# Side-chain swaps in a minibinder against a Cryobacterium pyridoxamine 5'-phosphate oxidase family protein

The binder covers a long strip of its target, a pyridoxamine 5'-phosphate oxidase family protein from Cryobacterium. The strip runs from the N-terminal loop, along a helix bearing both charged and nonpolar side chains, to a hydrophobic loop rich in alanine and valine.

Target sequence: MGLLNEQQLTLVGELDQRLRWEAELESVFAAVVPGWYGRLLSSLILATGNAHVLYLSASYLLEGSAFSLNAALFTNKLYVRATVTGTQGTESGDRAEPSVTALSRSSLTSMRLSCDHDAFDQTTPWPGSIRLTLVFARDLAVSLPLGAARTEAGDAELHALVTTSRASLER

The starting design is an 81-residue minibinder: GREALERLEERLLEFVEDLAEEEMEEAEREGASEEEKLAIKVRKFKLEFQLDWQFGWLFEKGDEVTREDVDEVLDRFFASL

Structure prediction before any mutation:
């Protein structure tokens, strides 16, 4: 009992693709996937409960052999944040334990944002590059995107996240 | 080159598909439970995930890919079967 079902496997594949792109993980991992990565994917599935992922941003930082991965994932109702820290290239780092926290999006208290689009420029798509900081209850905050990687789909999802976050604040 | 790696990945993915299909057919003949059939699908997914990750690594290296890199990927894949 306890194997992932087909819906969960589909979500794992989607999360893997998004995390690798967002955190640029392919340049970090050799032919061997670290053990903590599979556990991270499992923890994210557990936290989301198979809900559709509206937005995901991630970053991977390596200073010497010390690594940290940070991810922010949004569903219709949840903000899920995950962190993994450890030492790259070691057995103990391979067994690093992901820390995953889920917060209700309804606990959003404020957002701060900017974009680089000029309202008088009709030659580029609005809103351009968005920077977004969301503050939740207990002053827990996240600034998005977490890393430098960008896709048109990710930009569109971040724009949609602003829209649904604004709607949440309006209630 | 890149084209040769893409063809190799495609052949390995086809092998995984054929293997899973054969395993599923045998499981159905033997009256396997839904859980046993799901395990076959999970194994197929894990093999596909491994190949995607390993070839992603090769594609990232691009022109710096060596025969030893490819041999390492193949050795790891077949060891995982």
């Amino acid at each position: 009992m306890g194997l992932l079902n087909e819906q969960q496997l589909t979500l794992v594949g989607e999360l893997d693709q998004r995390l690798r792109w967002e955190a640029e993980l392919e340049s970090v991992f050799a032919a061997v996937v670290p053990g903590w990565y599979g556990r991270l994917l499992s923890s994210l599935i557990l936290a989301t409960g198979n809900a559709h992922v509206l937005y995901l941003s991630a970053s991977y930082l390596l200073e010497g052999s010390a690594f940290s991965l940070n991810a922010a994932l949004f569903t219709n109702k949840l903000y899920v944040r995950a962190t993994v820290t450890g030492t790259q290239g070691t057995e103990s780092g391979d067994r690093a334990e992901p820390s995953v926290t889920a917060l209700s999006r309804s606990s959003l208290t404020s957002m701060r944002l900017s974009c680089d689009h000029d309202a008088f420029d009709q030659t580029t798509p609005w809103p351009g590059s968005i920077r977004l900081t969301l503050v939740f209850a207990r002053d827990l905050a996240v600034s998005l995107p977490l890393g430098a990687a960008r896709t048109e789909a990710g930009d569109a999802e971040l724009h949609a996240l602003v829209t649904t976050s604004r709607a949440s604040l309006e209630r | 080159g890149r084209e040769a790696l893409e063809r190799l990945e495609e052949r390995l993915l086809e092998f995984v598909e054929d293997l899973a299909e054969e395993e599923m057919e045998e499981a159905e003949r033997e009256g396997a439970s839904e859980e046993e059939k799901l395990a076959i699908k999970v194994r197929k997914f894990k093999l596909e995930f491994q190949l995607d990750w390993q070839f992603g690594w090769l594609f990232e290296k691009g022109d710096e890919v060596t025969r030893e890199d490819v041999d390492e990927v193949l050795d790891r894949f077949f060891a995982s079967l």

Helix 2 of the binder supplies most of the starting interface. Its F45, F49, W53 and W57 form an aromatic ridge, while its K41 and D52 make salt bridges with target E6 and R20. From helix 3, binder R76 reaches target V32.

Every structure and binding outcome described here is computed, not measured. Each variant is compared with the parent, the best design up to that point, and all swaps are in the binder.

## L to N at position 38, V to Q at position 73

Predicted binding is greatly improved, and this variant becomes the parent. On helix 2, L38 rests against target N5, whereas N38 hydrogen-bonds to the backbone of target L4. An amide plausibly suits this loop, where backbone groups are available for pairing. Position 73, on helix 3, only grazes target A31 before and after. The contacts point to N38, although the swaps are not tested separately.

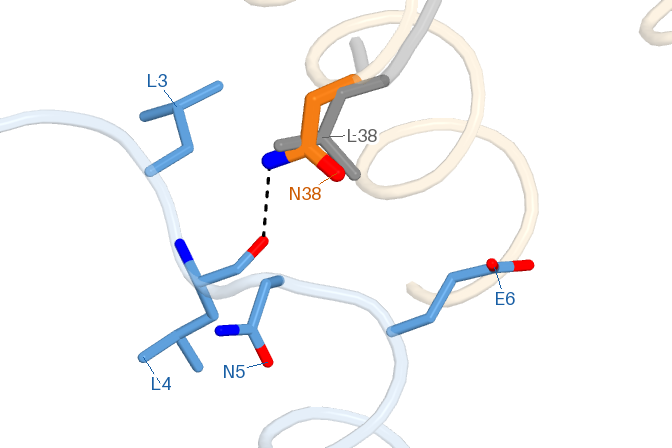
L to N at position 38 beside target L3, L4, N5 and E6, with the old side chain gray, the new one orange and target residues blue. Only one of the repeated predictions is pictured each time, with dashes for its possible hydrogen bonds; the discussion ignores those that don't recur across predictions.

## D to E at position 52, R to A at position 76

This variant is predicted to bind much more weakly. The longer E52 loses the salt bridge to target R20 and a hydrogen bond to target Q17, yet stays near the like charge of target D16. A76 gives up the contact with target V32, and binder F49 loses target V33. Either swap could account for the drop.

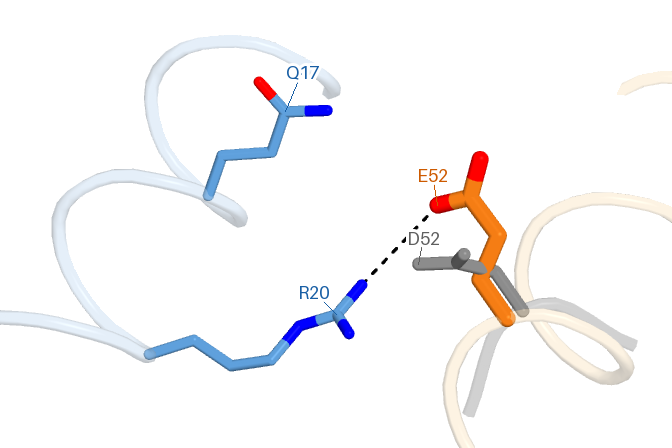
D to E at position 52, with target Q17 and R20.

## V to F at position 42

The swap reduces predicted binding. V42, on helix 2, sits against target L3, but the phenyl ring lies on target L9 instead, and binder N38 loses its hydrogen bond to target L4. The extra bulk probably disturbs the fit of the target's N-terminal loop.

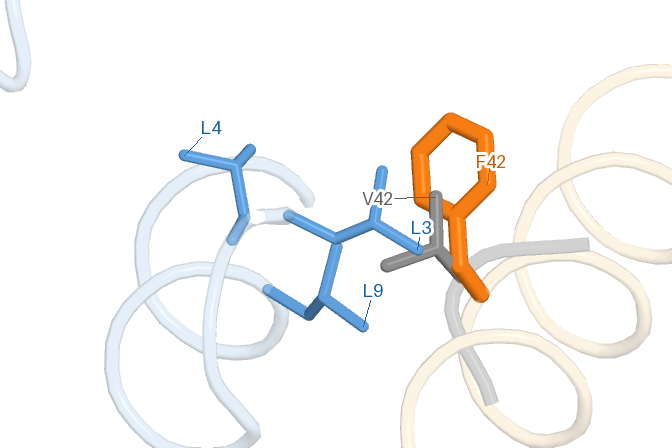
V to F at position 42, with target L3, L4 and L9.

## Q to A at position 54, G to Q at position 56, E to N at position 60

Together, these helix 2 swaps weaken predicted binding. Q56 gains packing against target E26, and N60 replaces a charge repulsion with a hydrogen bond to that residue's backbone. However, A54 drops the contact that Q54 makes with target A31, and binder W53 loses target E26. The losses may outweigh the gains, but no single swap can be blamed.

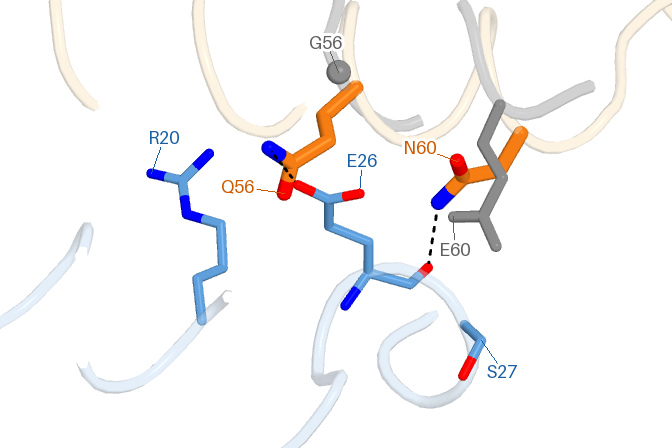
E to N at position 60 and G to Q at position 56, with target R20, E26 and S27.

## N to F at position 38, Q to P at position 73

Predicted binding falls sharply, and the binder cannot be placed reliably on the target. A phenylalanine side chain cannot make the hydrogen bond from binder N38 to target L4, and proline, lacking a backbone NH, may distort helix 3.

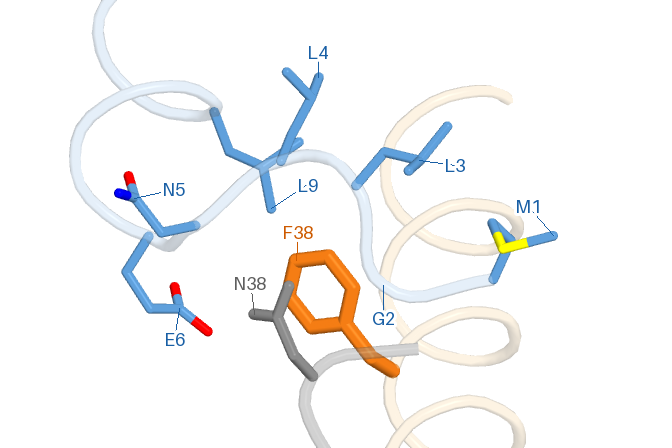
N to F at position 38, with target residues including L3, L4 and N5.

## A to G at position 39, F to Y at position 45, Q to L at position 73

Much weaker binding is predicted, with no dependable model of the complex. In the parent, F45 lies on target L9, V12 and G13, a nonpolar patch that may leave a tyrosine hydroxyl without a partner. Binder A39 and Q73 have only marginal contacts, though glycine could also destabilize helix 2.

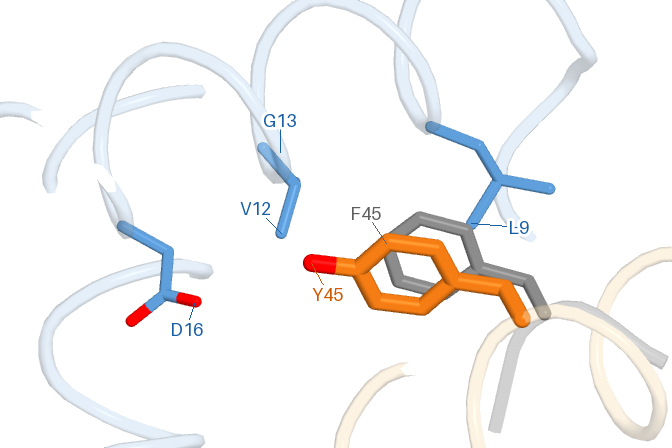
F to Y at position 45, with target L9, V12, G13 and D16.

## E to Q at position 35, F to I at position 45

The variant is predicted to bind far more weakly, and its placement is uncertain. Binder E35 only brushes target G2, so position 45 is the likelier cause. Isoleucine is hydrophobic, but its short, branched shape probably cannot cover the patch as a flat ring does.

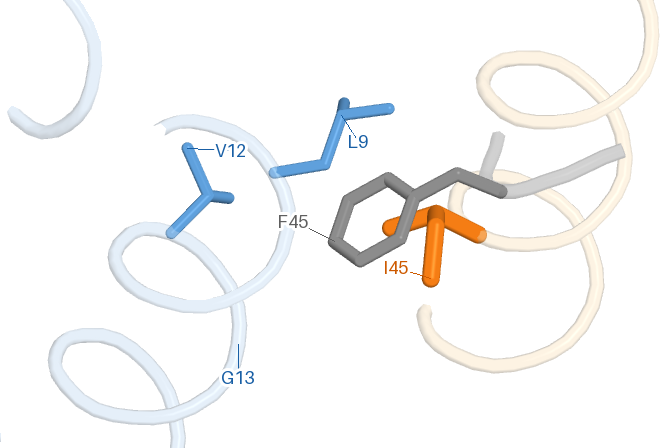
F to I at position 45, with target L9, V12 and G13.

## K to Q at position 41, E to Y at position 60

Predicted binding is greatly reduced, and no clear binding arrangement emerges. Neutral glutamine cannot keep the salt bridge from binder K41 to target E6. Tyrosine removes the repulsion between binder E60 and target E26, but may be too bulky beside target E26 and S27.

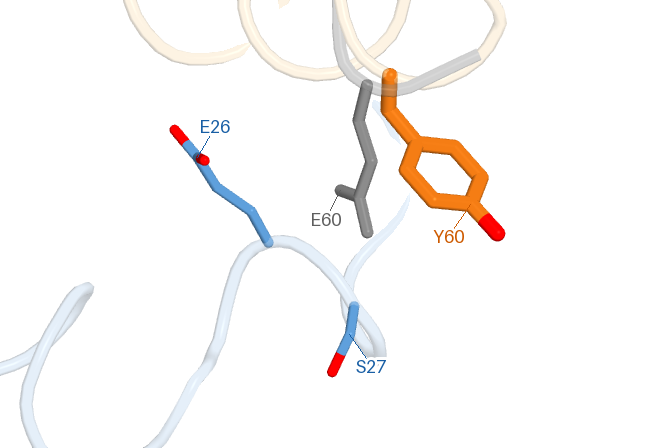
E to Y at position 60, laid onto the parent's pose, with target E26 and S27.

## E to D at position 60, Q to M at position 73

This pair lowers predicted binding. E60 packs against target E26 and S27, while the shorter D60 keeps the negative charge and hardly reaches either. M73 loses a faint contact with target A31. Reduced packing may explain the result.

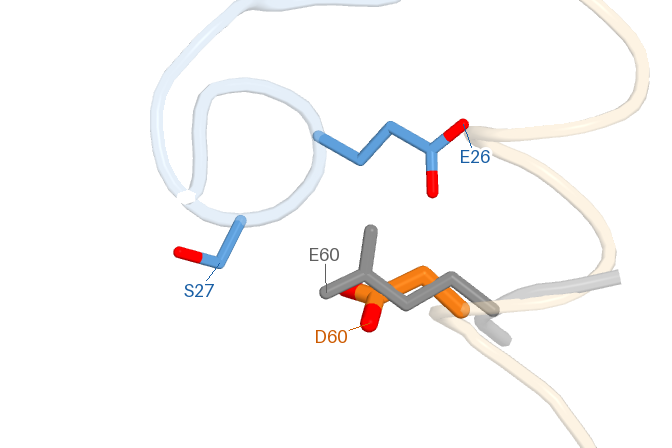
E to D at position 60, with target E26 and S27.

## V to L at position 42, E to D at position 60

The design is predicted to bind more weakly than the parent. L42 keeps target L3 and adds target L9, but binder N38 loses its hydrogen bond and binder F49 loses target V33. D60 again falls short of target E26 and S27. Both larger residues at position 42 coincide with loss of the N38 bond, suggesting that space there is limited.

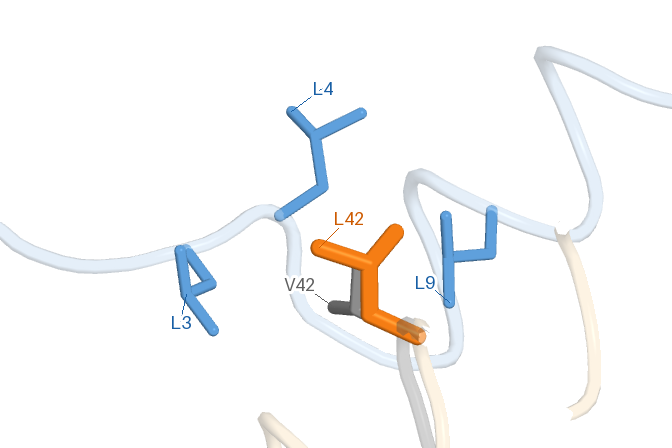
V to L at position 42, with target L3, L4 and L9.

## W to Y at position 57, E to S at position 60

Predicted binding is essentially unchanged, and the parent is kept. Y57 covers target A30 and A31 as tryptophan does, so a smaller ring seems sufficient. S60 sheds both the packing on target E26 and S27 and the repulsion from target E26, effects that may cancel.

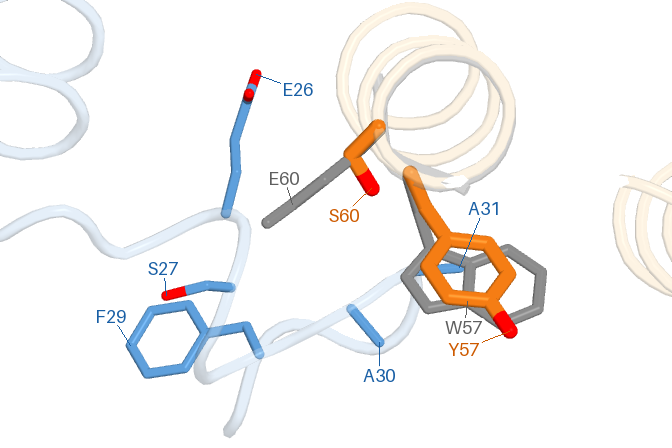
W to Y at position 57 and E to S at position 60, with target E26, S27, F29, A30 and A31.

## G to Q at position 56, E to N at position 60, Q to V at position 73

This variant is predicted to bind much more tightly, and all three swaps carry forward. Where G56 only skims target E26, Q56 packs against target F29. N60 trades charge repulsion for a hydrogen bond to the backbone of target E26. V73 restores the starting residue and makes no steady contact.

The neighbors shift too. Binder W53 gains target V28 and P34 while losing target L25 and a hydrogen bond to target D16. Binder Q54 gains a backbone hydrogen bond at target A31, and binder D52 loses its bond to target Q17. Overall, helix 2 appears to settle more closely onto the hydrophobic loop.

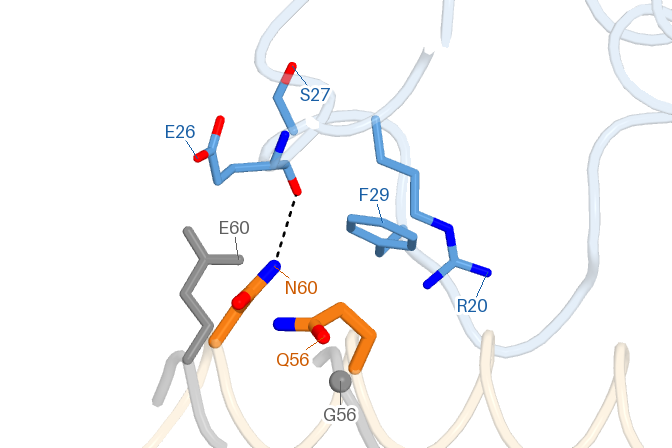
E to N at position 60 and G to Q at position 56, with target R20, E26, S27 and F29.

## A to E at position 39, F to W at position 45, E to Q at position 72

Predicted binding drops steeply from that of the new parent, leaving no trustworthy structure of the complex. Tryptophan is aromatic but may be too large for the F45 site on target L9 and V12. A new charge near target L3, or the change to E72, which meets target A31 from helix 3, could also contribute.

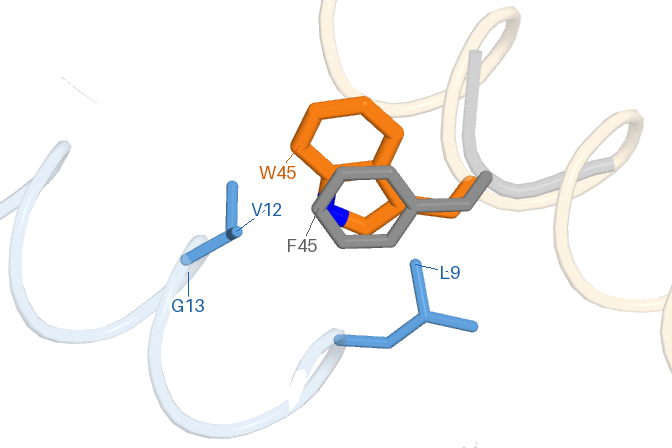
F to W at position 45, with target L9, V12 and G13.

## A to S at position 39, F to K at position 45, E to L at position 72

The prediction is for much weaker binding, with the binder's position unresolved. Lysine would bring a charge to nonpolar target L9 and V12, which is probably costly. The effects of the other two swaps cannot be separated from it.

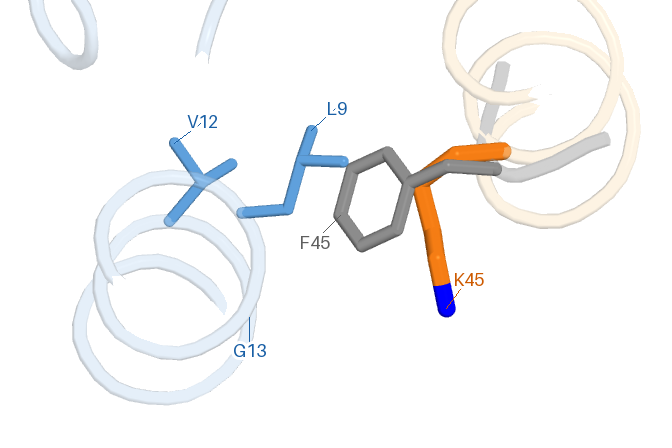
F to K at position 45, with target L9, V12 and G13.

## Q to A at position 54

Predicted binding is improved, making this the parent. A54 still packs against target A31, though it gives up the hydrogen bond there, and binder V73 now reaches the same residue. The small side chain may let helices 2 and 3 close around it. The contacts explain the gain only partly, since binder N60 also loses its hydrogen bond, F49 loses target Y37, and R76 loses target A31.

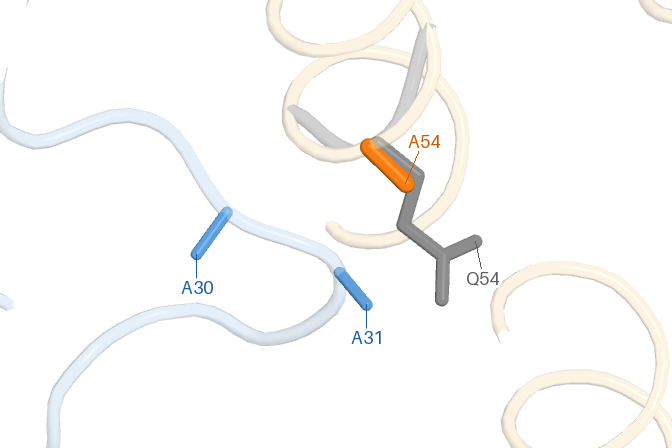
Q to A at position 54, with target A30 and A31.

## Q to L at position 50, D to R at position 52

These helix 2 swaps reduce predicted binding. Position 50 scarcely meets target V33 in either form. R52 removes the repulsion from target D16 but also the salt bridge to target R20, the likely cost. Binder F49 and N60 regain their earlier contacts, while binder V73 loses target A31.

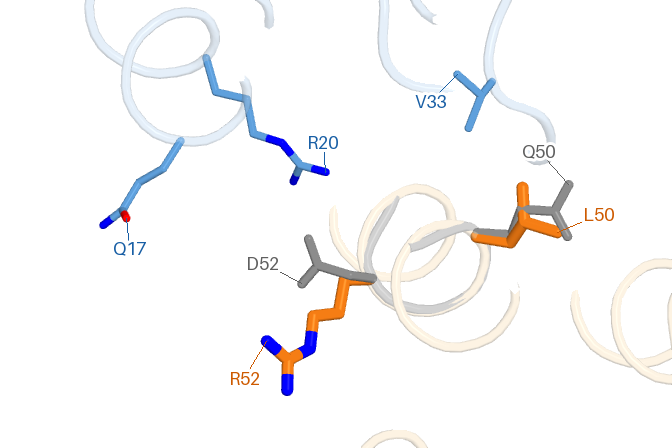
D to R at position 52 and Q to L at position 50, with target Q17, R20 and V33.

## F to L at position 49, Q to R at position 56, R to W at position 76

The variant is predicted to bind far more weakly. L49 keeps target D16 but loses target V33 and L41. R56 leaves target F29 for a salt bridge with target E26, close to the like charge of target R20. W76 retains target V32.

Binder W53 shifts toward target D16, L25 and E26, giving up target V28, P34 and a hydrogen bond to the backbone of target V32. The new salt bridge apparently cannot offset this retreat from the hydrophobic loop.

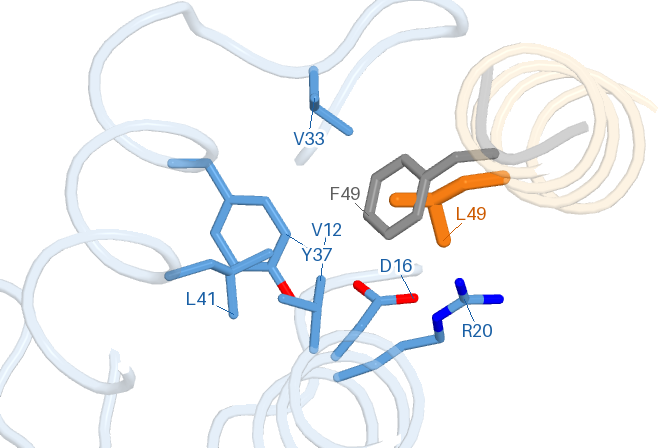
F to L at position 49, with target residues including D16, V33, Y37 and L41.

## K to L at position 41, F to Q at position 45

A large loss of binding is predicted, and the complex cannot be modelled with confidence. Leucine cannot form the salt bridge with target E6, and glutamine offers a polar amide to target L9 and V12. Both likely contribute.

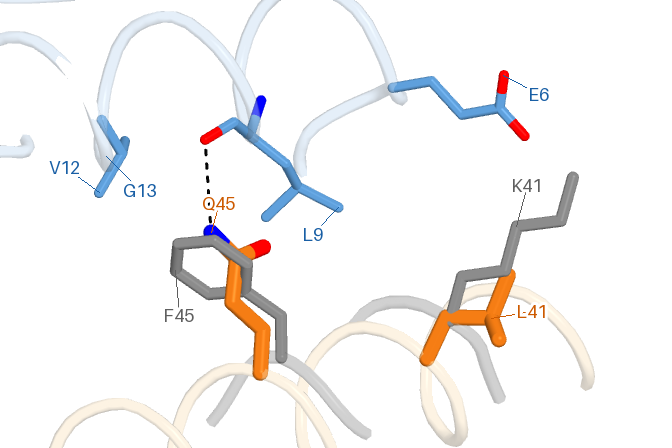
F to Q at position 45 and K to L at position 41, with target E6, L9, V12 and G13.

## The final design

The best design overall is the variant made by the lone swap of Q to A at position 54: GREALERLEERLLEFVEDLAEEEMEEAEREGASEEEKNAIKVRKFKLEFQLDWAFQWLFNKGDEVTREDVDEVLDRFFASL

It differs from the start by N38, A54, Q56 and N60, and is predicted to bind much more tightly, with a confidently modelled interface. The earlier variant that introduces A54, Q56 and N60 together has reduced predicted binding, yet differs from this design only in having Q73. Valine is therefore favored over glutamine in this setting, perhaps because it joins A54 in a nonpolar seat for target A31.

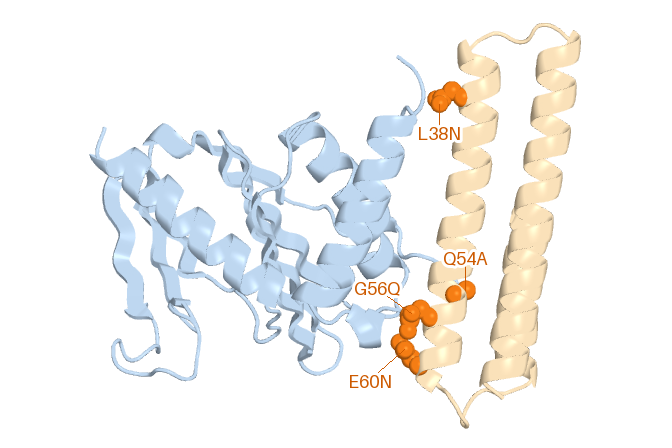
The final complex, with the target pale blue, the binder pale orange and side chains that differ from the start as orange spheres.

## What this target wants from a binder

The predictions favor an aromatic ridge on helix 2: F45 on target L9 and V12, F49 reaching target V33 and L41, and W53 against the hydrophobic loop. Position 57 appears to accept tryptophan or tyrosine. Around that loop, the favored binder combination is small, nonpolar A54 and V73 with neutral Q56 and N60.

They also favor polar anchors: binder N38 for the backbone of target L4, K41 for target E6, and D52 for target R20, with a compact valine at position 42.

The predictions argue against enlarging binder position 42, lengthening or reversing the charged side chain at 52, and drawing W53 off the loop. Above all, they favor keeping F45. Every variant that replaces it shows a large predicted loss, although each also carries other swaps.